# A helical minibinder for S-adenosylmethionine decarboxylase

The starting design is a 78-residue minibinder whose two main helices lie across the β-sheet of an archaeal S-adenosylmethionine decarboxylase proenzyme.

Target: MGALGYNIFADMYGCDNVLDDVEYLRGVMKEAAIKGNMSIVRTIFHRYETHGVTGVVIVKESHLAIHTWPEYSFASVDIFLCGTKSNPYEALKYIELKLRPKKVYTHSIERGMAIEYERIK

Starting design: NDEEEEEEERIDKLILIYVLLHTIETIIEIMKRLINNPGDNSEEAKPFIKVHIRPIPRHIKLIVELLKELKEMEEDSS

Predicted complex (target, then binder):
């Protein structure tokens, strides 16, 4: 029984003071995608006026996103993958190495179970 | 050239809106699953819900801002 796609949501607490640095975060997220065996298509990063960054790396058929709150030393990473040979845990491992959170909580959900898809057809 | 750069800006804004909406939907889906299946995970549900309810307004505000910028780009383009 397989899913059509997966979301992995990682909450990173107590990160190093790098969460307002757009270019550092862009480099981290791009390298994380590469470590996860993903093919980068595009990156889009937005820095909020007061604090924090929202960044996206578009990869073939999927995306990675990071949302930061430097005022709380908190980063939320979301990896969405559709039926691929990519390794999201290698990507997360690299992000953890570079952001150095004191605690990480991971939540994953499956989307579009294959059995359900076949029944609809 | 300037037309290609404007189109790339438009595409970037649309993609960012899409991903922000997907982030919100993912947060809501996780919350629903934690609420509907608390079991042994009840201690984890409350921290997740508290942490991720607060970011949703920031995501929405950026989406609205991006939509306004896209509308302005449409009015300026000819």
């Amino acid at each position: 029984m397989g899913a059509l796609g997966y979301n992995i949501f990682a909450d990173m607490y107590g990160c190093d003071n790098v969460l307002d640095d757009v270019e550092y975060l862009r480099g981290v997220m791009k390298e994380a995608a590469i470590k996860g065996n993903m093919s980068i298509v595009r990156t889009i990063f937005h820095r909020y006026e007061t604090h924090g960054v929202t960044g996206v790396v578009i990869v073939k058929e999927s995306h990675l996103a990071i949302h930061t709150w430097p005022e709380y030393s908190f980063a939320s990473v979301d990896i969405f993958l559709c039926g691929t040979k990519s390794n999201p845990y290698e990507a997360l491992k690299y992000i953890e190495l570079k952001l150095r959170p004191k605690k990480v909580y991971t939540h994953s959900i499956e989307r579009g179970m294959a059995i359900e898809y076949e029944r609809i057809k | 050239n300037d037309e290609e750069e404007e189109e790339e800006e438009r595409i970037d804004k649309l993609i960012l809106i899409y991903v922000l909406l997907h982030t919100i939907e993912t947060i809501i889906e996780i919350m629903k699953r934690l609420i509907n299946n608390p079991g042994d995970n009840s201690e984890e549900a409350k921290p997740f819900i508290k942490v991720h309810i607060r970011p949703i307004p920031r995501h929405i505000k950026l989406i609205v801002e991006l939509l306004k910028e896209l509308k302005e780009m449409e009015e300026d383009s000819s």

Helix 1 stretches from target R42 and I44, past H63 and H67, to F9, I109 and R111. Helix 2 runs alongside, meeting target D11, W69, Y48 and H46. Every structure and binding effect here is a computer prediction, not a measurement.

Each variant is compared with the parent, the best design so far. Changes always refer to binder residues.

## Along the two helices

What does L20F, in the middle of helix 1, do?

Result: The variant ranks far lower. Leucine only grazes target T54 and H67, whereas phenylalanine rests against both. However, binder R58 loses its contact with target Y48 and its hydrogen bond to the T68 backbone. The bulky ring may fill its own site at the expense of helix 2.

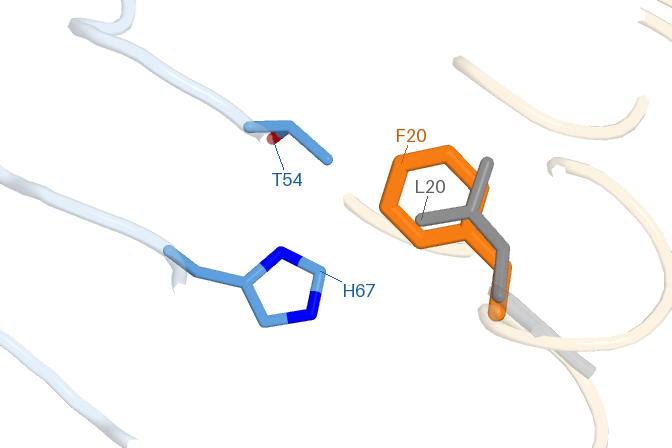
L20F beside target T54 and H67, with the old side chain gray, the new one orange and target residues blue. The close-ups each come from a single predicted structure, whose polar contacts are dashed; the text follows the consensus of the predictions, so the two can differ.

How does Y18R+L34I, also in helix 1, compare?

Result: It ranks about level with the parent. Faint contacts from Y18 to target H63 and from L34 to target H107 fade, while binder E44 meets target Y105. Both changed positions appear peripheral.

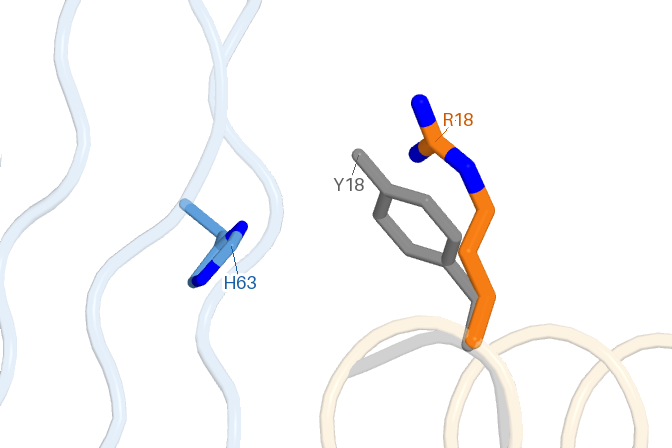
Y18R near target H63.

What happens with D12N+R58T, one change in each helix?

Result: The ranking falls steeply. N12 stays against target I44 but replaces a salt bridge to R42 with a hydrogen bond. The short T58 keeps target Y48 while losing W69 and the T68 backbone, and binder L16 shifts from target I44 to H46. This variant alone cannot show which change costs more.

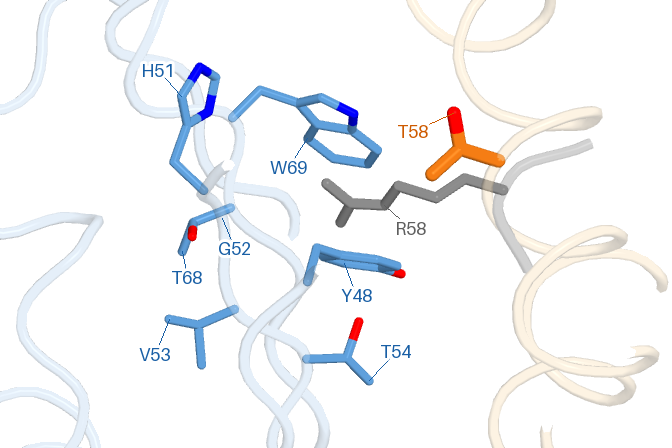
R58T with target Y48, T68 and W69.

## Around the target's aromatic residues

How does H52F fare in helix 2?

Result: The rank is essentially unchanged. Phenylalanine still touches target F9 and D11 and adds H107, but cannot make histidine's hydrogen bond to D11. That bond seems dispensable, or the added contact offsets it.

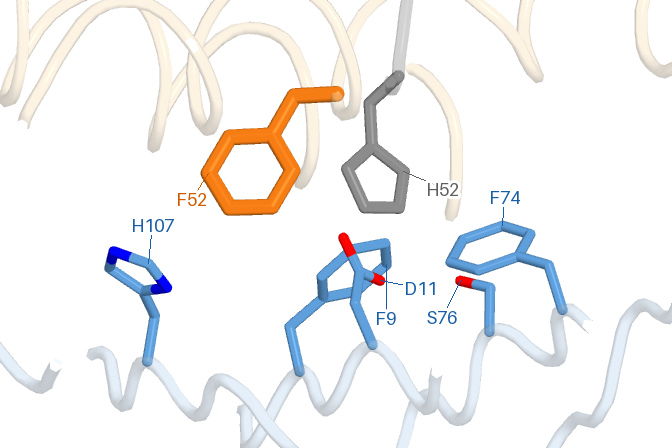
H52F among target F9, D11 and H107.

What about R58F, further along that helix?

Result: This ranks far below the parent. The ring retains target W69 but loses Y48 and the hydrogen bond to the T68 backbone. Arginine probably suits the site because its long chain can lie against aromatic rings while its tip donates a hydrogen bond.

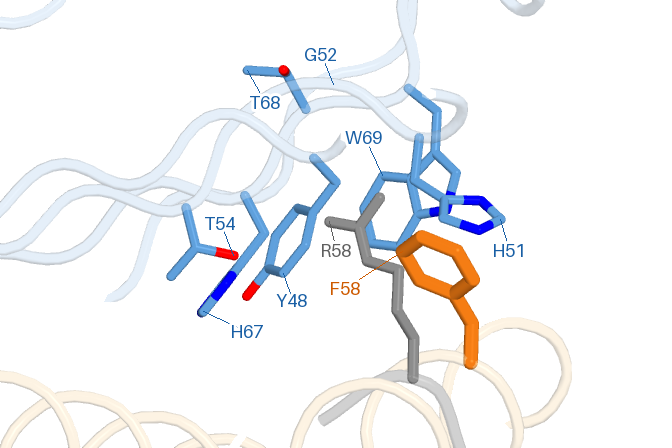
R58F with target Y48, T68 and W69.

Where does T26G+I30V, in helix 1, rank?

Result: Roughly where the parent does. Glycine gives up threonine's hydrogen bond to target R111 and only brushes N7, while valine preserves isoleucine's contacts with target F9, H107 and I109. This stretch appears to tolerate smaller residues.

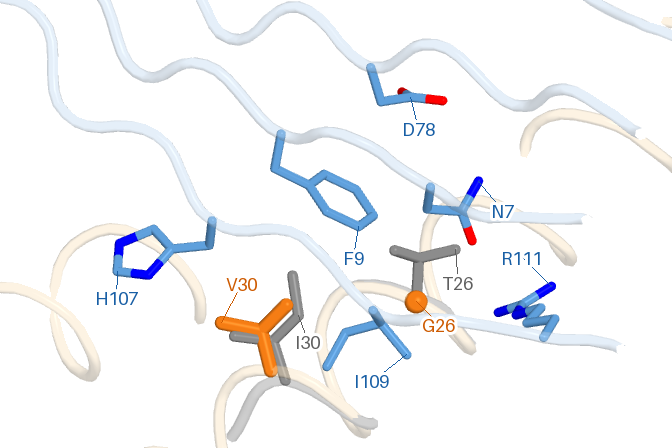
T26G+I30V facing target N7, F9, H107, I109 and R111.

What is the effect of Y18F+F48L, in helix 1 and the connecting loop?

Result: The ranking hardly moves. Position 18 loses its faint touch on target H63, and leucine does not keep the contact between F48 and target H107. The loop's aromatic ring seems to contribute little.

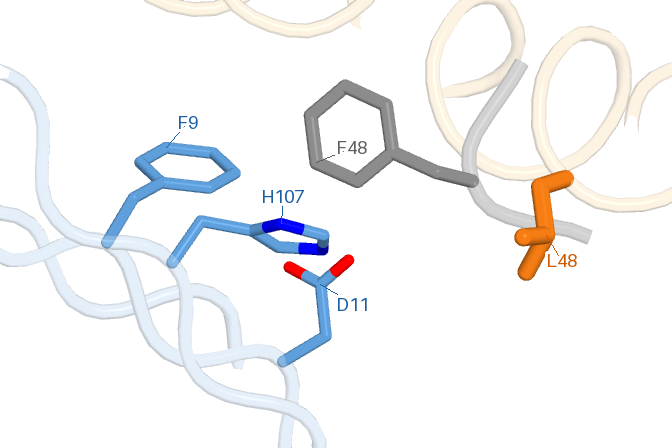
F48L near target F9, D11 and H107.

How does L62M, in helix 2, compare?

Result: It ranks lower. Both side chains sit against target H46 and Y48, so the contacts offer no explanation. Branched leucine may simply fit better than flexible methionine.

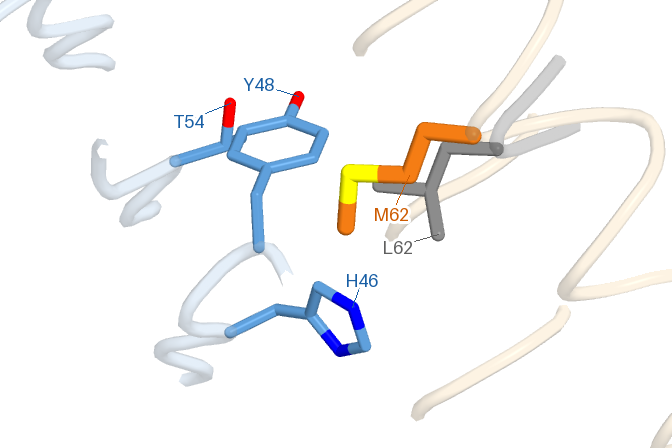
L62M against target H46 and Y48.

## The middle of the sheet and its surroundings

What follows from H22F+R54K, one change per helix?

Result: The variant ranks alongside the parent. F22 touches target H63 and F80 as histidine does, and K54 drops arginine's hydrogen bond to target Y72. Neither histidine's polarity nor that bond looks essential.

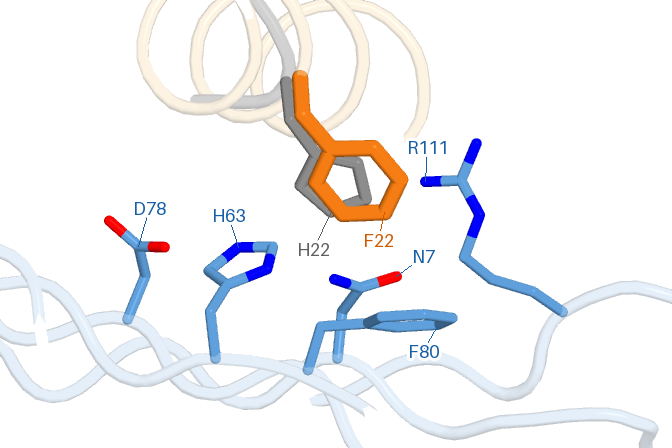
H22F near target H63 and F80.

What does H22S+F48N, in helix 1 and the loop, do?

Result: It ranks higher and becomes the parent. Serine leaves target F80 and only skims H63 and D78, while N48 has no lasting target contact. Binder T26 gains a hydrogen bond to target N7, although binder V51 and H52 lose contacts around target F74, F9 and D11. A smaller residue at 22 might let helix 1 settle differently, but neither change is tested alone.

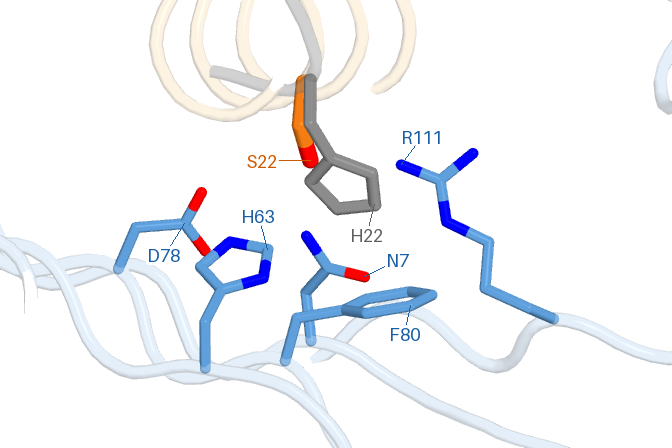
H22S with target N7, H63, D78 and F80.

On this parent, how does H59F in helix 2 fare?

Result: It ranks much lower. Phenylalanine lies against target H67 and W69 just as histidine does, though binder T26 loses its hydrogen bond to target R111. The site may prefer a smaller, more polar ring.

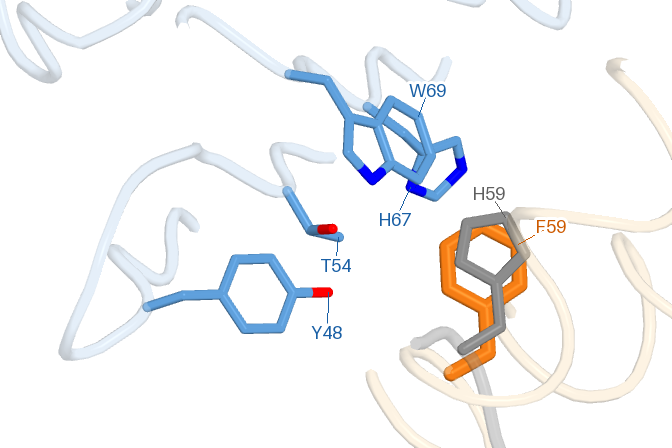
H59F beside target H67 and W69.

What happens with I27Y in helix 1?

Result: A large drop in rank follows. Tyrosine forms a hydrogen bond to target S76 but abandons isoleucine's contact with F9. Binder T26 also loses its bonds to target N7 and R111, and binder I30 leaves target I109. The rigid ring probably pushes this part of the helix out of position.

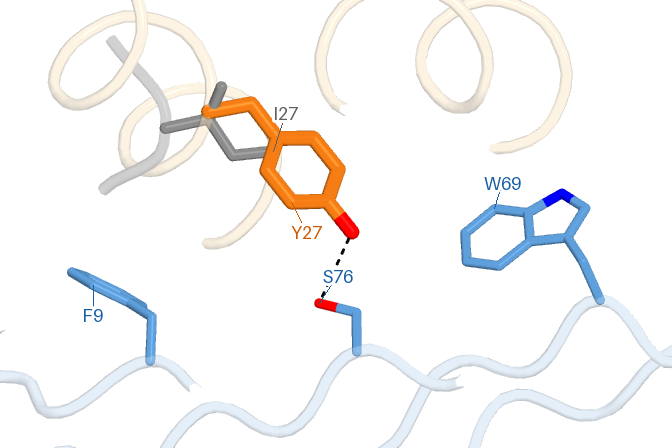
I27Y with target F9, W69 and S76.

How does E8D+T23V, both in helix 1, compare?

Result: The pair ranks below the parent. D8 keeps the salt bridge to target R42 and adds a backbone hydrogen bond. Valine resembles threonine in shape but lacks its hydroxyl, so hydrogen bonds to target H67 and D78 disappear. That loss is the likelier cause, though the changes are not separated.

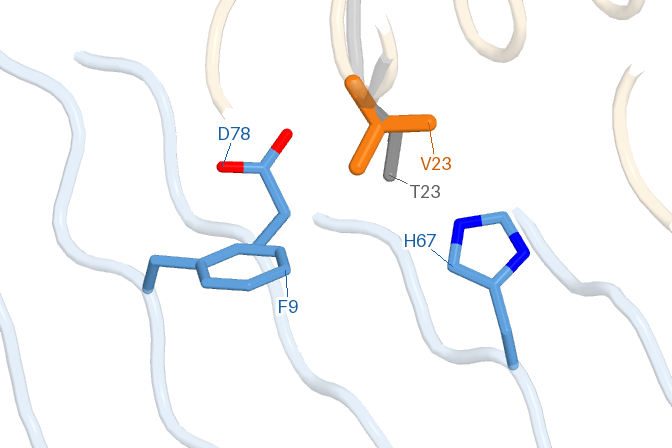
T23V near target F9, H67 and D78.

What about L20I+R58K, spanning both helices?

Result: This variant ranks far lower. I20 only brushes target T54. Lysine keeps the positive charge at 58, yet makes just glancing contact with target Y48 and W69 and misses the T68 backbone. Charge alone seems insufficient, consistent with the other replacements at 58, although L20I may share the blame.

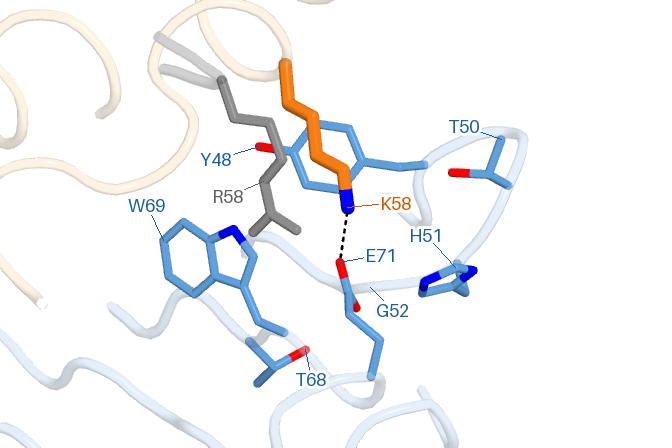
R58K with target Y48, T68 and W69.

Where does H59Y, in helix 2, rank?

Result: Lower than the parent, though by less than H59F. Contacts with target H67 and W69 persist and do not explain the decline. Both larger rings trail histidine, and tyrosine's hydroxyl may soften the penalty by restoring some polarity.

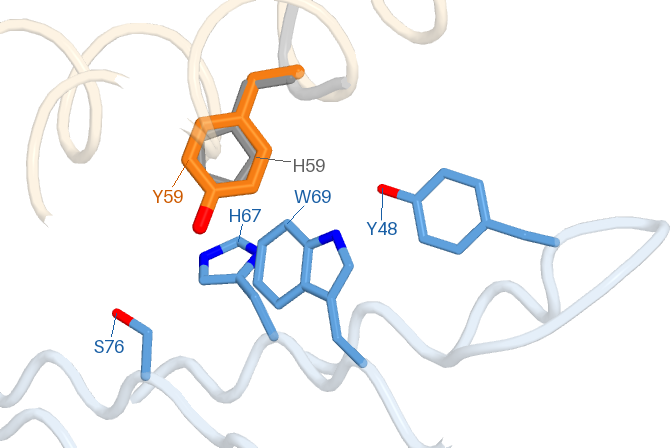
H59Y beside target H67 and W69.

## The charged edges

What does I27R do in helix 1?

Result: The variant ranks higher and takes over as parent. Arginine preserves the contact with target F9 and adds a salt bridge to D11, while binder T23 also comes to rest against target F9. Unlike tyrosine, its flexible chain can apparently stay on the aromatic ring while reaching a polar partner.

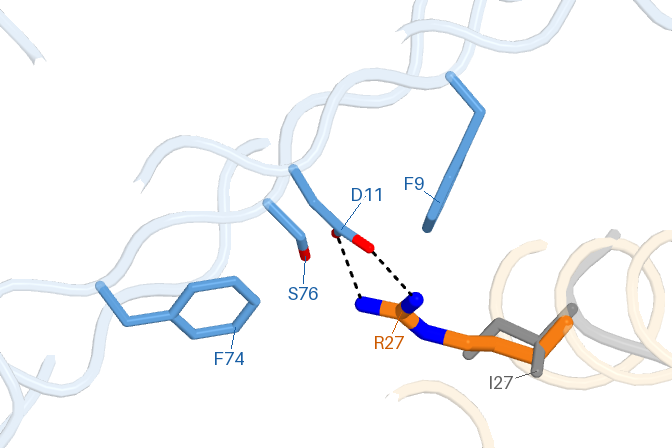
I27R with target F9 and D11.

How does D12N+E44D, in helix 1 and the loop, fare?

Result: Its rank is about the same. N12 again trades the salt bridge to target R42 for a hydrogen bond and stays against I44, while position 44 of the binder still only skims target Y105. This tolerance suggests that R58T drives the earlier fall of D12N+R58T, although the parents differ.

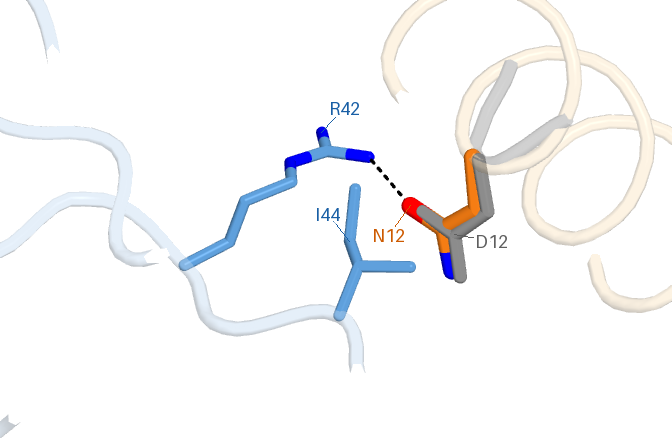
D12N beside target R42 and I44.

## What this target wants from a binder

The best design carries H22S+F48N+I27R. It ranks higher than the start, and its interface is predicted with confidence.

Final design: NDEEEEEEERIDKLILIYVLLSTIETRIEIMKRLINNPGDNSEEAKPNIKVHIRPIPRHIKLIVELLKELKEMEEDSS

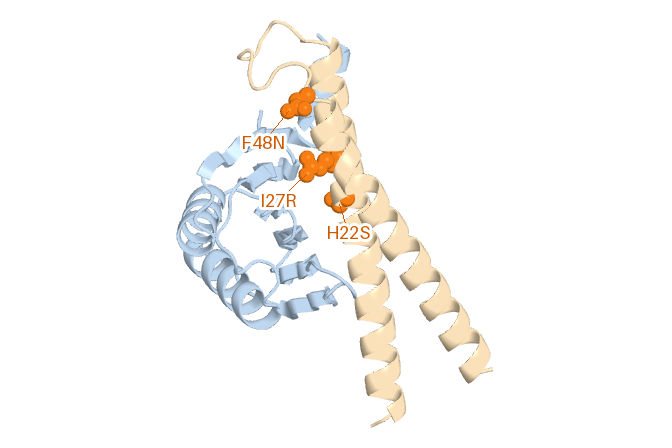
The final complex, with the target pale blue, the binder pale orange and side chains that differ from the start as orange spheres.

On helix 2, the predictions favor arginine at 58, lying against target Y48 and W69 and bonding to the T68 backbone. They also favor histidine at 59, against target H67 and W69, and leucine at 62, against target H46 and Y48.

On helix 1, they favor arginine at 27 to span target F9 and D11, probably threonine at 23 to bond with target H67, and leucine at 20. Serine at 22 and asparagine at 48 are favored as a pair. Binder I15, L16 and V19 provide nonpolar cover for target I44, I58 and V56, and binder E25 pairs with target R111, though none of these is varied. Position 30 accepts isoleucine or valine, and position 12 aspartate or asparagine.

The predictions argue against replacing R58, putting methionine at 62, or placing large aromatic rings at 20, 27 or 59. A new contact is of little use if it disturbs those around it.